Q: The target is the CBM2 domain-containing protein from Sphaerimonospora thailandensis.

Target sequence: MRKCTPPAAPTCEVTYTVHGSWPQGFTTQVTLKNTGRKAIDGWSLKWSFLGGQKVVHDWNASLTQQGATVTAANAHHNKKIKPGHSVTFGFNGVSAPGANPTPDLFLLNGAACA

Starting minibinder: LRRFRSPAAAAEARARFERLQGGGGDDRMSDDELRASVEKQLRYWDRLRRADPENRIARIYYRELREIARLLQ

Computed backbone of the complex, before any changes:
């Protein structure tokens, strides 16, 4: 019999949307929602690209990238996210044509989001 | 040139920027932060559209950011 211990419900939800693409690049918006019961005060969102994408421009967050892994740190004005509230940031990236898969895991301050 | 930004124009600029680039959080950008962000993005999209005039997405973003910048003057 399989041991069944459900993981704790995530306290965040990420919506990752590519708003436009051209042959060598793309523009993306990322919405981070606080689905928990406590305010988030300072956030760092981390993901890994699966298709060799590289970040070249950002807004509403400060993005750094090491290899495939991107870290998005809050801007000054969106550092706090009340329960049920969201912030949206974005970035432009470059990739080979047709090579822009969506990341499959987002970590908010080290905890997995939905 | 007009020397003063109307409150209605500033509110419109902020709403258009948030629609284009997103917003949220408990604090909003100061007017100076908003102007700096609009300027940074305008430079980026202007370079992109000049490098590839066929890039319709870059033209659309550039045009909207120019209008937002005009409202913030």
């Amino acid at each position: 019999m399989r041991k069944c211990t459900p993981p704790a419900a995530p306290t965040c939800e990420v919506t990752y949307t590519v708003h436009g693409s051209w042959p060598q690049g793309f523009t993306t918006q990322v919405t981070l929602k606080n689905t928990g019961r406590k305010a988030i005060d300072g956030w760092s969102l981390k993901w890994s690209f699966l298709g060799g994408q590289k970040v070249v421009h950002d807004w509403n967050a400060s993005l750094t990238q090491q290899g495939a892994t991107v870290t998005a740190a809050n801007a000054h004005h969106n550092k706090k996210i009340k329960p049920g509230h969201s912030v949206t940031f974005g970035f432009n990236g470059v990739s080979a044509p047709g090579a822009n898969p969506t990341p499959d895991l987002f970590l908010l301050n080290g905890a997995a989001c939905a | 040139l007009r020397r003063f930004r109307s409150p209605a124009a500033a509110a419109e600029a902020r709403a258009r920027f948030e629609r284009l680039q997103g917003g949220g959080g408990d604090d909003r950008m100061s007017d100076d932060e908003l102007r700096a962000s609009v300027e940074k993005q305008l430079r980026y999209w202007d370079r992109l559209r000049r490098a590839d005039p066929e890039n319709r997405i870059a033209r659309i973003y550039y045009r909207e950011l120019r209008e937002i910048a005009r409202l913030l003057q």

A: All structures and effects on binding discussed here are computed predictions, not measurements.

Q: R28L changes a binder loop residue, Arg28, that only grazes the target's His77. How should this variant rank against the starting design in predicted binding?

A: About level. Leucine also just brushes His77, so this side chain probably contributes little. The starting sequence remains the working design.

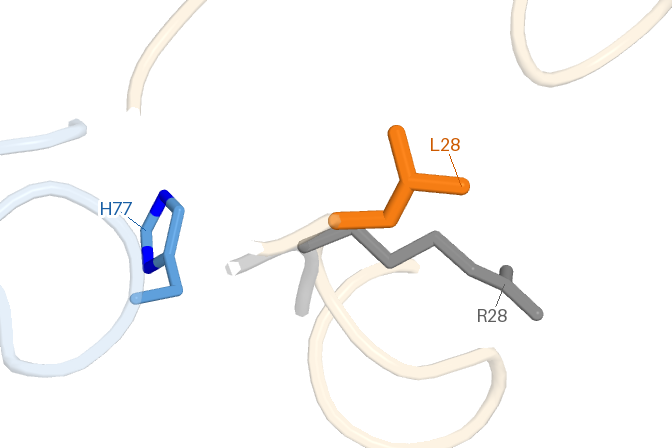
R28L beside target His77, with the old side chain gray, the new one orange and the target blue. Here and below, any dashes link polar atoms that lie close in one sampled model; a bond that most other predictions lack is treated as absent in the text.

Q: The binder's loop residue Gly23 shares a backbone hydrogen bond with target Thr88. Is G23A expected to improve binding?

A: No, predicted binding is worse. Ala23 loses that bond, binder Gln21 loses its bond to target Asn60, and binder Asp26 trades target Lys80 for His85. The loop may need glycine's backbone freedom, so Gly23 stays.

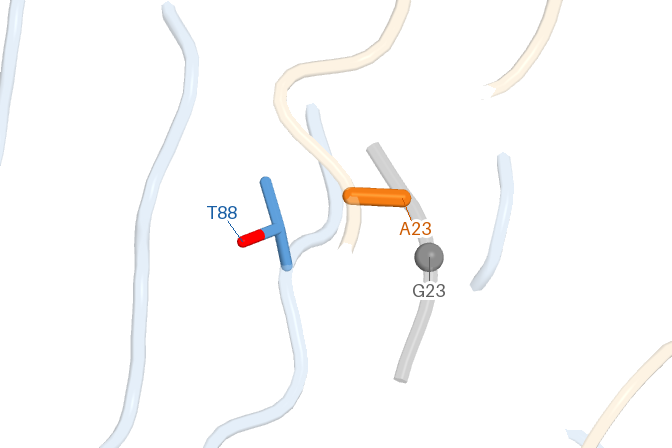
G23A beside target Thr88.

Q: Trp45, in the binder's second helix, rests against target Trp22, Thr27 and Asn92. Is W45L enhancing, neutral or detrimental for modelled affinity?

A: Strongly detrimental. The binder can no longer be placed reliably on the target, and the mutation is dropped. Leucine probably cannot cover the surface that the broad indole ring does.

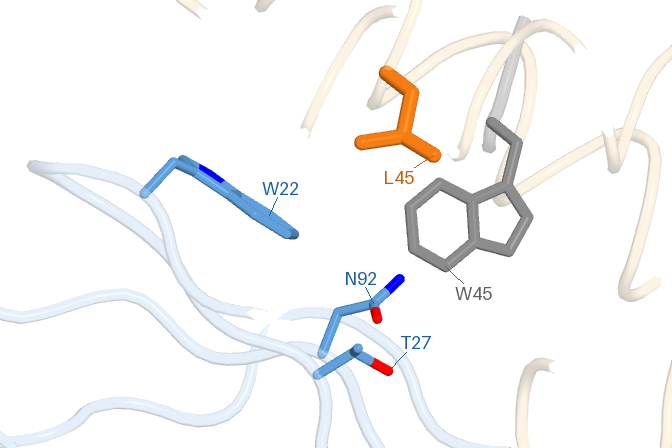
W45L with target Trp22, Thr27 and Asn92.

Q: Ile57, in the binder's third helix, lies against target Gly20, Ser21 and Trp22. Where does I57D rank against the working design?

A: Far below it in predicted binding, with no dependable bound arrangement. Aspartate likely removes nonpolar contact with this strand and puts a charge where it is costly to shed water. Ile57 stays.

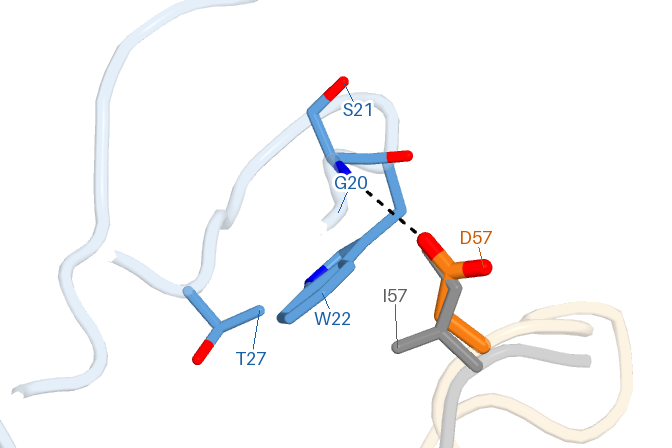
I57D with target Gly20, Ser21, Trp22 and Thr27.

Q: Tyr44, in the binder's second helix, contacts target His57 and Asn92 and hydrogen-bonds to the latter. Does Y44F help predicted binding?

A: Yes, it goes up. Phe44 gives up the hydrogen bond but keeps both neighbours and adds target Val56, while binder Gln41 now meets target His57. This patch seems to suit a nonpolar ring better than one bearing a hydroxyl. Y44F joins the working design.

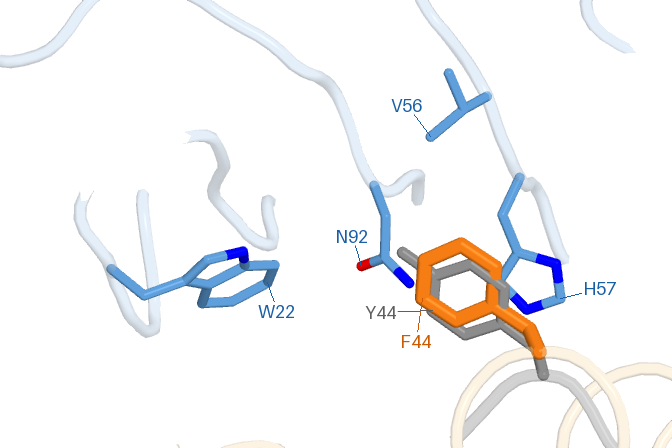
Y44F with target Trp22, Val56, His57 and Asn92.

Q: F44H puts histidine in place of that binder ring, next to target Val56, His57 and Asn92. How would you classify its computed effect on affinity?

A: Detrimental. His44 restores a hydrogen bond to Asn92, and binder Gln41 gains one to target His57, but the Val56 contact goes. Nonpolar coverage appears to be worth more here than those bonds, and Phe44 is kept.

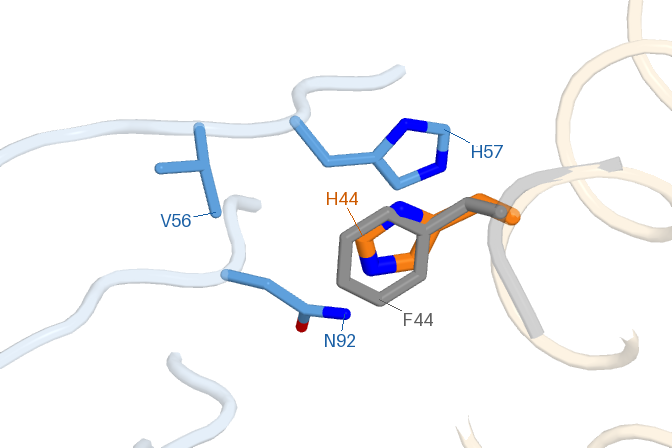
F44H with target Val56, His57 and Asn92.

Q: The binder's loop residue Asp26 touches target Lys80 and Lys82, with a backbone-to-backbone hydrogen bond to Lys80. How should D26P rank?

A: Far below the working design in predicted binding. Pro26 holds no consistent contact with the target. Proline lacks an amide hydrogen, constrains the loop and removes a negative charge near the lysines, any of which could matter. Asp26 stays.

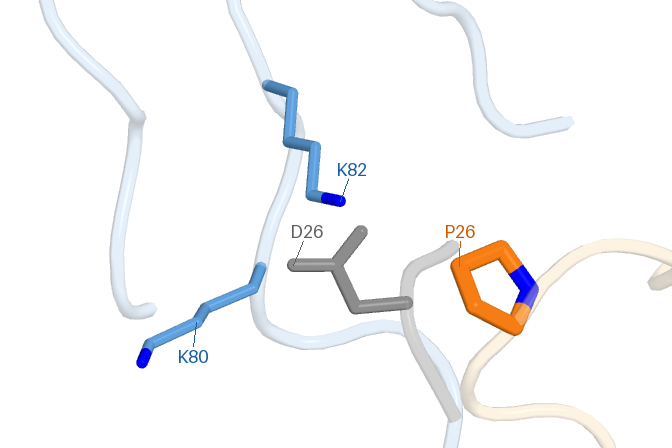
D26P with target Lys80 and Lys82.

Q: I57L swaps binder Ile57 for its isomer, where it meets target Gly20, Ser21 and Trp22. Is binding predicted to be better?

A: No, worse. Leu57 keeps Gly20 and Trp22 but loses Ser21. Binder Phe44 also parts from target Val56, and binder Tyr61 from target Thr27. Isoleucine's shape seems to matter along with its hydrophobicity, and it is retained.

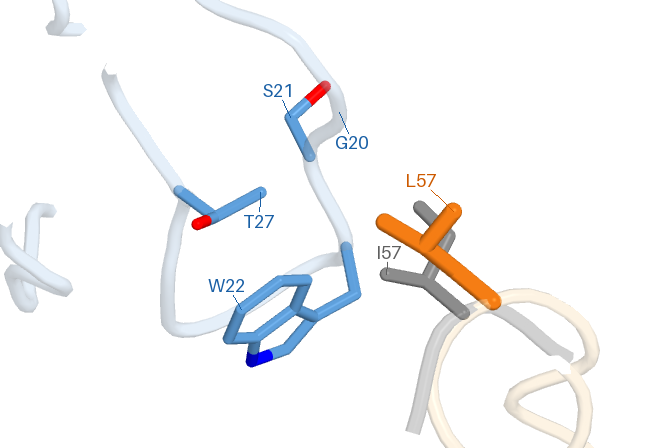
I57L with target Gly20, Ser21, Trp22 and Thr27.

Q: D26K reverses the charge of binder Asp26, beside target Lys80 and Lys82. Enhancing, neutral or detrimental?

A: Severely detrimental to predicted affinity, so it is discarded. Lys26 finds no lasting partner, and the backbone bonds from binder Gln21, Gly23 and Asp27 to target Asn60, Thr88 and His77, respectively, disappear. Repulsion between the lysines plausibly dislodges the whole loop.

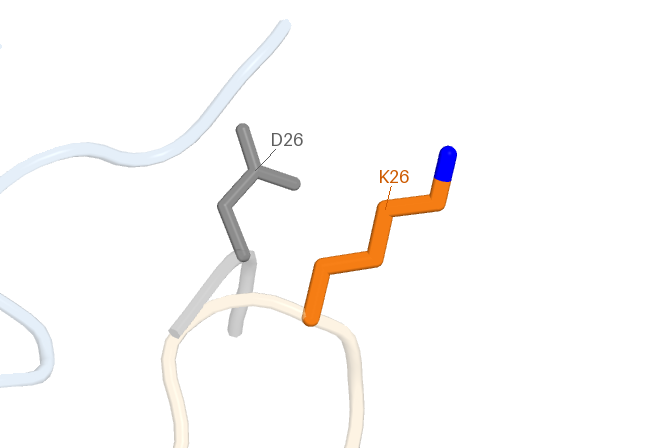
D26K, with the old binder laid onto the new pose and no target residue near enough to draw.

Q: Gln21, in the binder's first helix, leans on target Trp59 and hydrogen-bonds to it, while its backbone bonds to Trp59 and Asn60. Does Q21G strengthen modelled binding?

A: No, it weakens it greatly and is dropped. Gly21 keeps only the backbone bond to Trp59. Binder Gly22 loses its bond to target Asn60, and binder Gln41 its contact with target His57. A side chain here probably both covers Trp59 and steadies the nearby backbone.

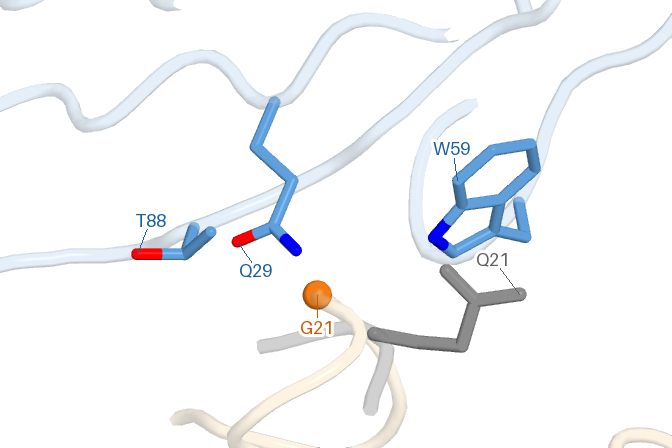
Q21G with target Gln29, Trp59 and Thr88.

Q: Lys40, in the binder's second helix, touches target His57, forms a salt bridge with target Asp58 and hydrogen-bonds to that residue's backbone. Where does K40W rank in predicted binding?

A: Far below the working design, which keeps Lys40. The variant has no trustworthy placement, so its contacts cannot explain the drop. Tryptophan may simply be too bulky here.

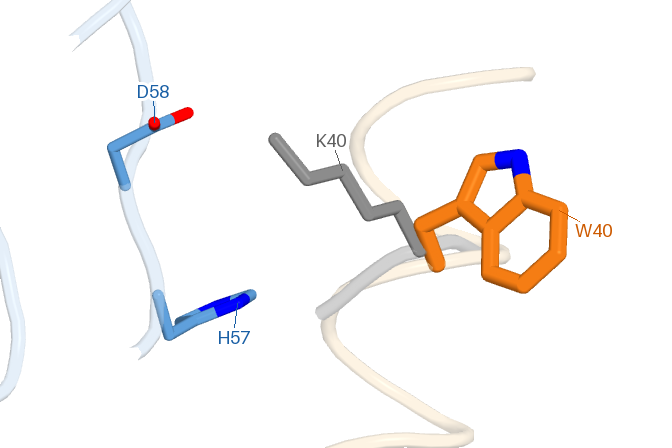
K40W laid onto the earlier design's pose, with target His57 and Asp58.

Q: Binder Phe44 sits against target Val56, His57 and Asn92. How would you classify F44Q?

A: Strongly detrimental to computed affinity. Gln44 retains only His57, while binder Gln41 loses its contact with that histidine and binder Gln21 its bond to target Asn60. A flexible polar chain seems a poor substitute for a flat nonpolar ring, so Phe44 stays.

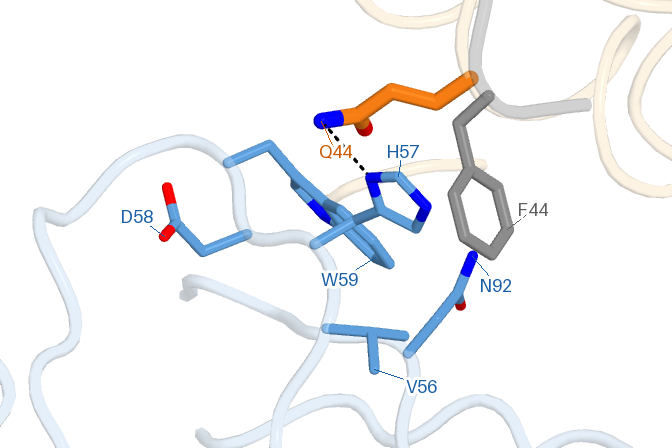
F44Q with target Val56, His57, Asp58, Trp59 and Asn92.

Q: With Phe44 now next door, W45L again replaces the binder tryptophan that meets target Trp22, Thr27 and Asn92. How does this variant rank?

A: Far below the working design in predicted binding, again without a reliable bound structure. The large ring appears necessary with either neighbour, and Trp45 is kept.

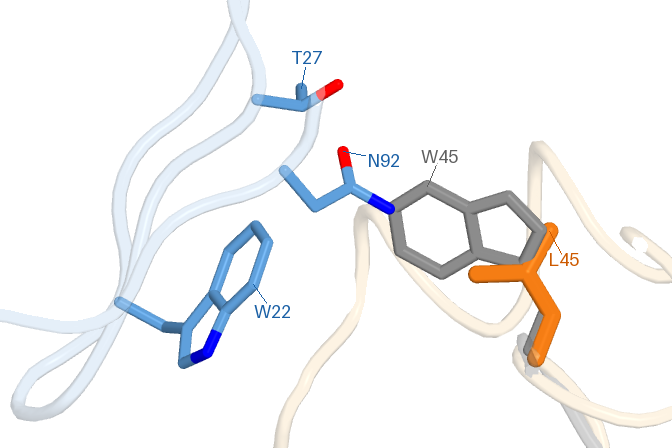
W45L laid onto the earlier design's pose, with target Trp22, Thr27 and Asn92.

Q: Binder Gln21 engages target Trp59 with its side chain, and Trp59 and Asn60 with its backbone. Is Q21W expected to bind better?

A: No, about the same, so it is not adopted. Trp21 keeps the backbone bonds and lies against Trp59 without the side-chain hydrogen bond, while binder Gln41 gains a bond to target His57. The gains and losses may cancel.

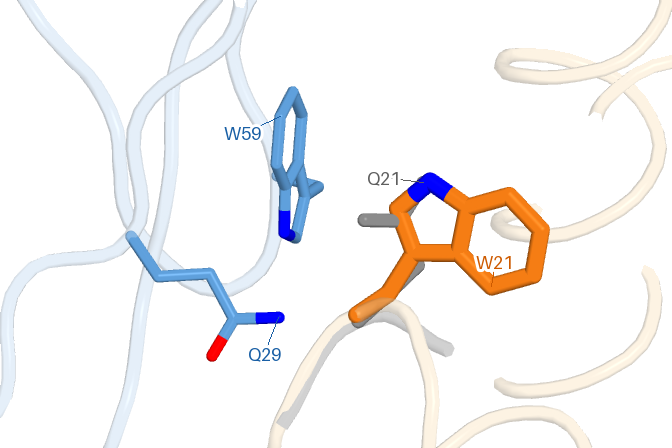
Q21W with target Gln29 and Trp59.

Q: Q21F replaces the same binder glutamine, at target Trp59 and Asn60, with phenylalanine. Is the predicted effect on affinity enhancing, neutral or detrimental?

A: Enhancing, and Q21F enters the working design. Phe21 keeps the backbone bonds and rests on Trp59. Binder Gln41 gains a hydrogen bond to target His57, while binder Tyr61 leaves target Thr27. Tryptophan makes much the same contacts, so these do not explain the advantage; perhaps the smaller ring fits more comfortably.

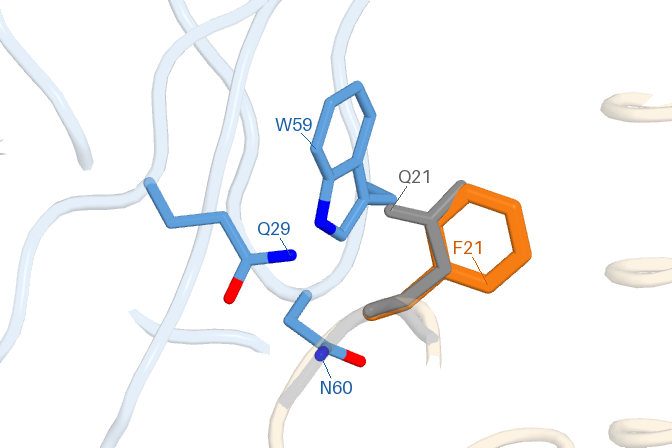
Q21F with target Gln29, Trp59 and Asn60.

Q: Asn55, in the loop before the binder's third helix, sits against target Trp22. How should N55D rank against the working design?

A: Far below it in modelled binding, so Asn55 stays. Asp55 hardly reaches Trp22. Since the shapes are so alike, the likely cause is a negative charge next to the indole ring.

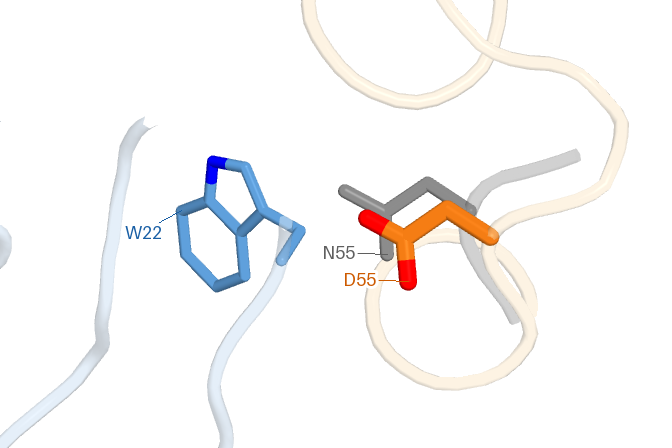
N55D beside target Trp22.

Q: Does N55M, at that same binder contact with target Trp22, raise predicted binding?

A: No, it stays about the same, and the mutation is left out. Met55 maintains the Trp22 contact, suggesting that another uncharged side chain can serve. Binder Phe44, Trp45 and Ile57 lose target Val56, Asn92 and Ser21, respectively, which may offset any benefit.

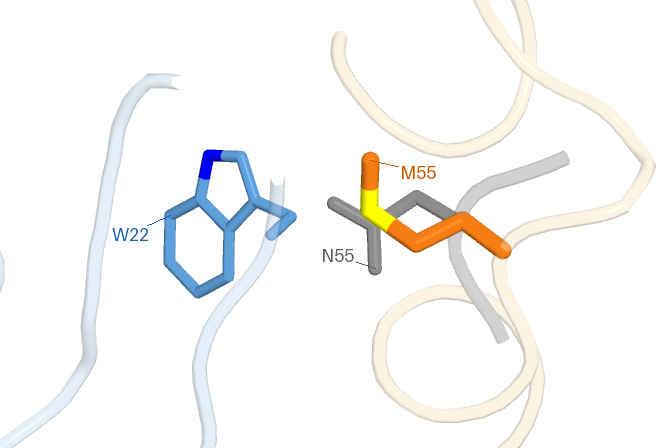
N55M beside target Trp22.

Q: K40N shortens binder Lys40, which touches target His57 and has a salt bridge and hydrogen bond to target Asp58. How would you classify it?

A: Neutral for predicted affinity, so Lys40 remains. Asn40 hydrogen-bonds to His57 and lets go of Asp58. Binder Tyr61 regains target Thr27, while binder Gln41 loses its bond to His57 and binder Phe44 loses target Val56. The salt bridge seems dispensable, which supports bulk as the trouble with tryptophan.

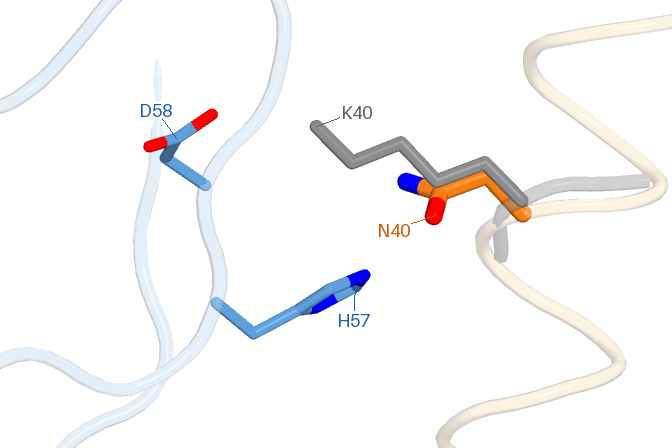
K40N with target His57 and Asp58.

Q: Which design is best overall?

A: The one carrying Q21F and Y44F. It is predicted to bind far better than the start, and its interface is modelled with confidence.

Final sequence: LRRFRSPAAAAEARARFERLFGGGGDDRMSDDELRASVEKQLRFWDRLRRADPENRIARIYYRELREIARLLQ

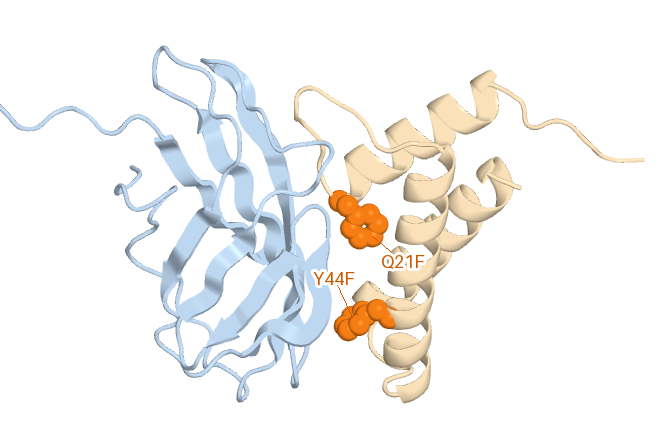
The final complex, with the target pale blue, the binder pale orange and the side chains that differ from the start as orange spheres.

Q: What does this target want from a binder?

A: The predictions favor well-fitted aromatic and nonpolar side chains over the target's strands. Binder Phe21 covers target Trp59, binder Phe44 meets target Val56, His57 and Asn92, and binder Trp45 spans target Trp22, Thr27 and Asn92. Around Trp22, they also favor isoleucine at binder position 57 and an uncharged residue, asparagine or methionine, at 55.

In the binder's first loop, they favor Gly23 and Asp26, whose backbones pair with target Thr88 and Lys80, with the aspartate's charge near target Lys82. Binder position 40 accepts lysine or asparagine, and 28 arginine or leucine.

As modelled, the things to avoid in the binder are negative charge at 55 or 57, leucine at 45 or 57, polar side chains at 44, tryptophan's bulk at 40, glycine at 21, alanine at 23, and proline or lysine at 26.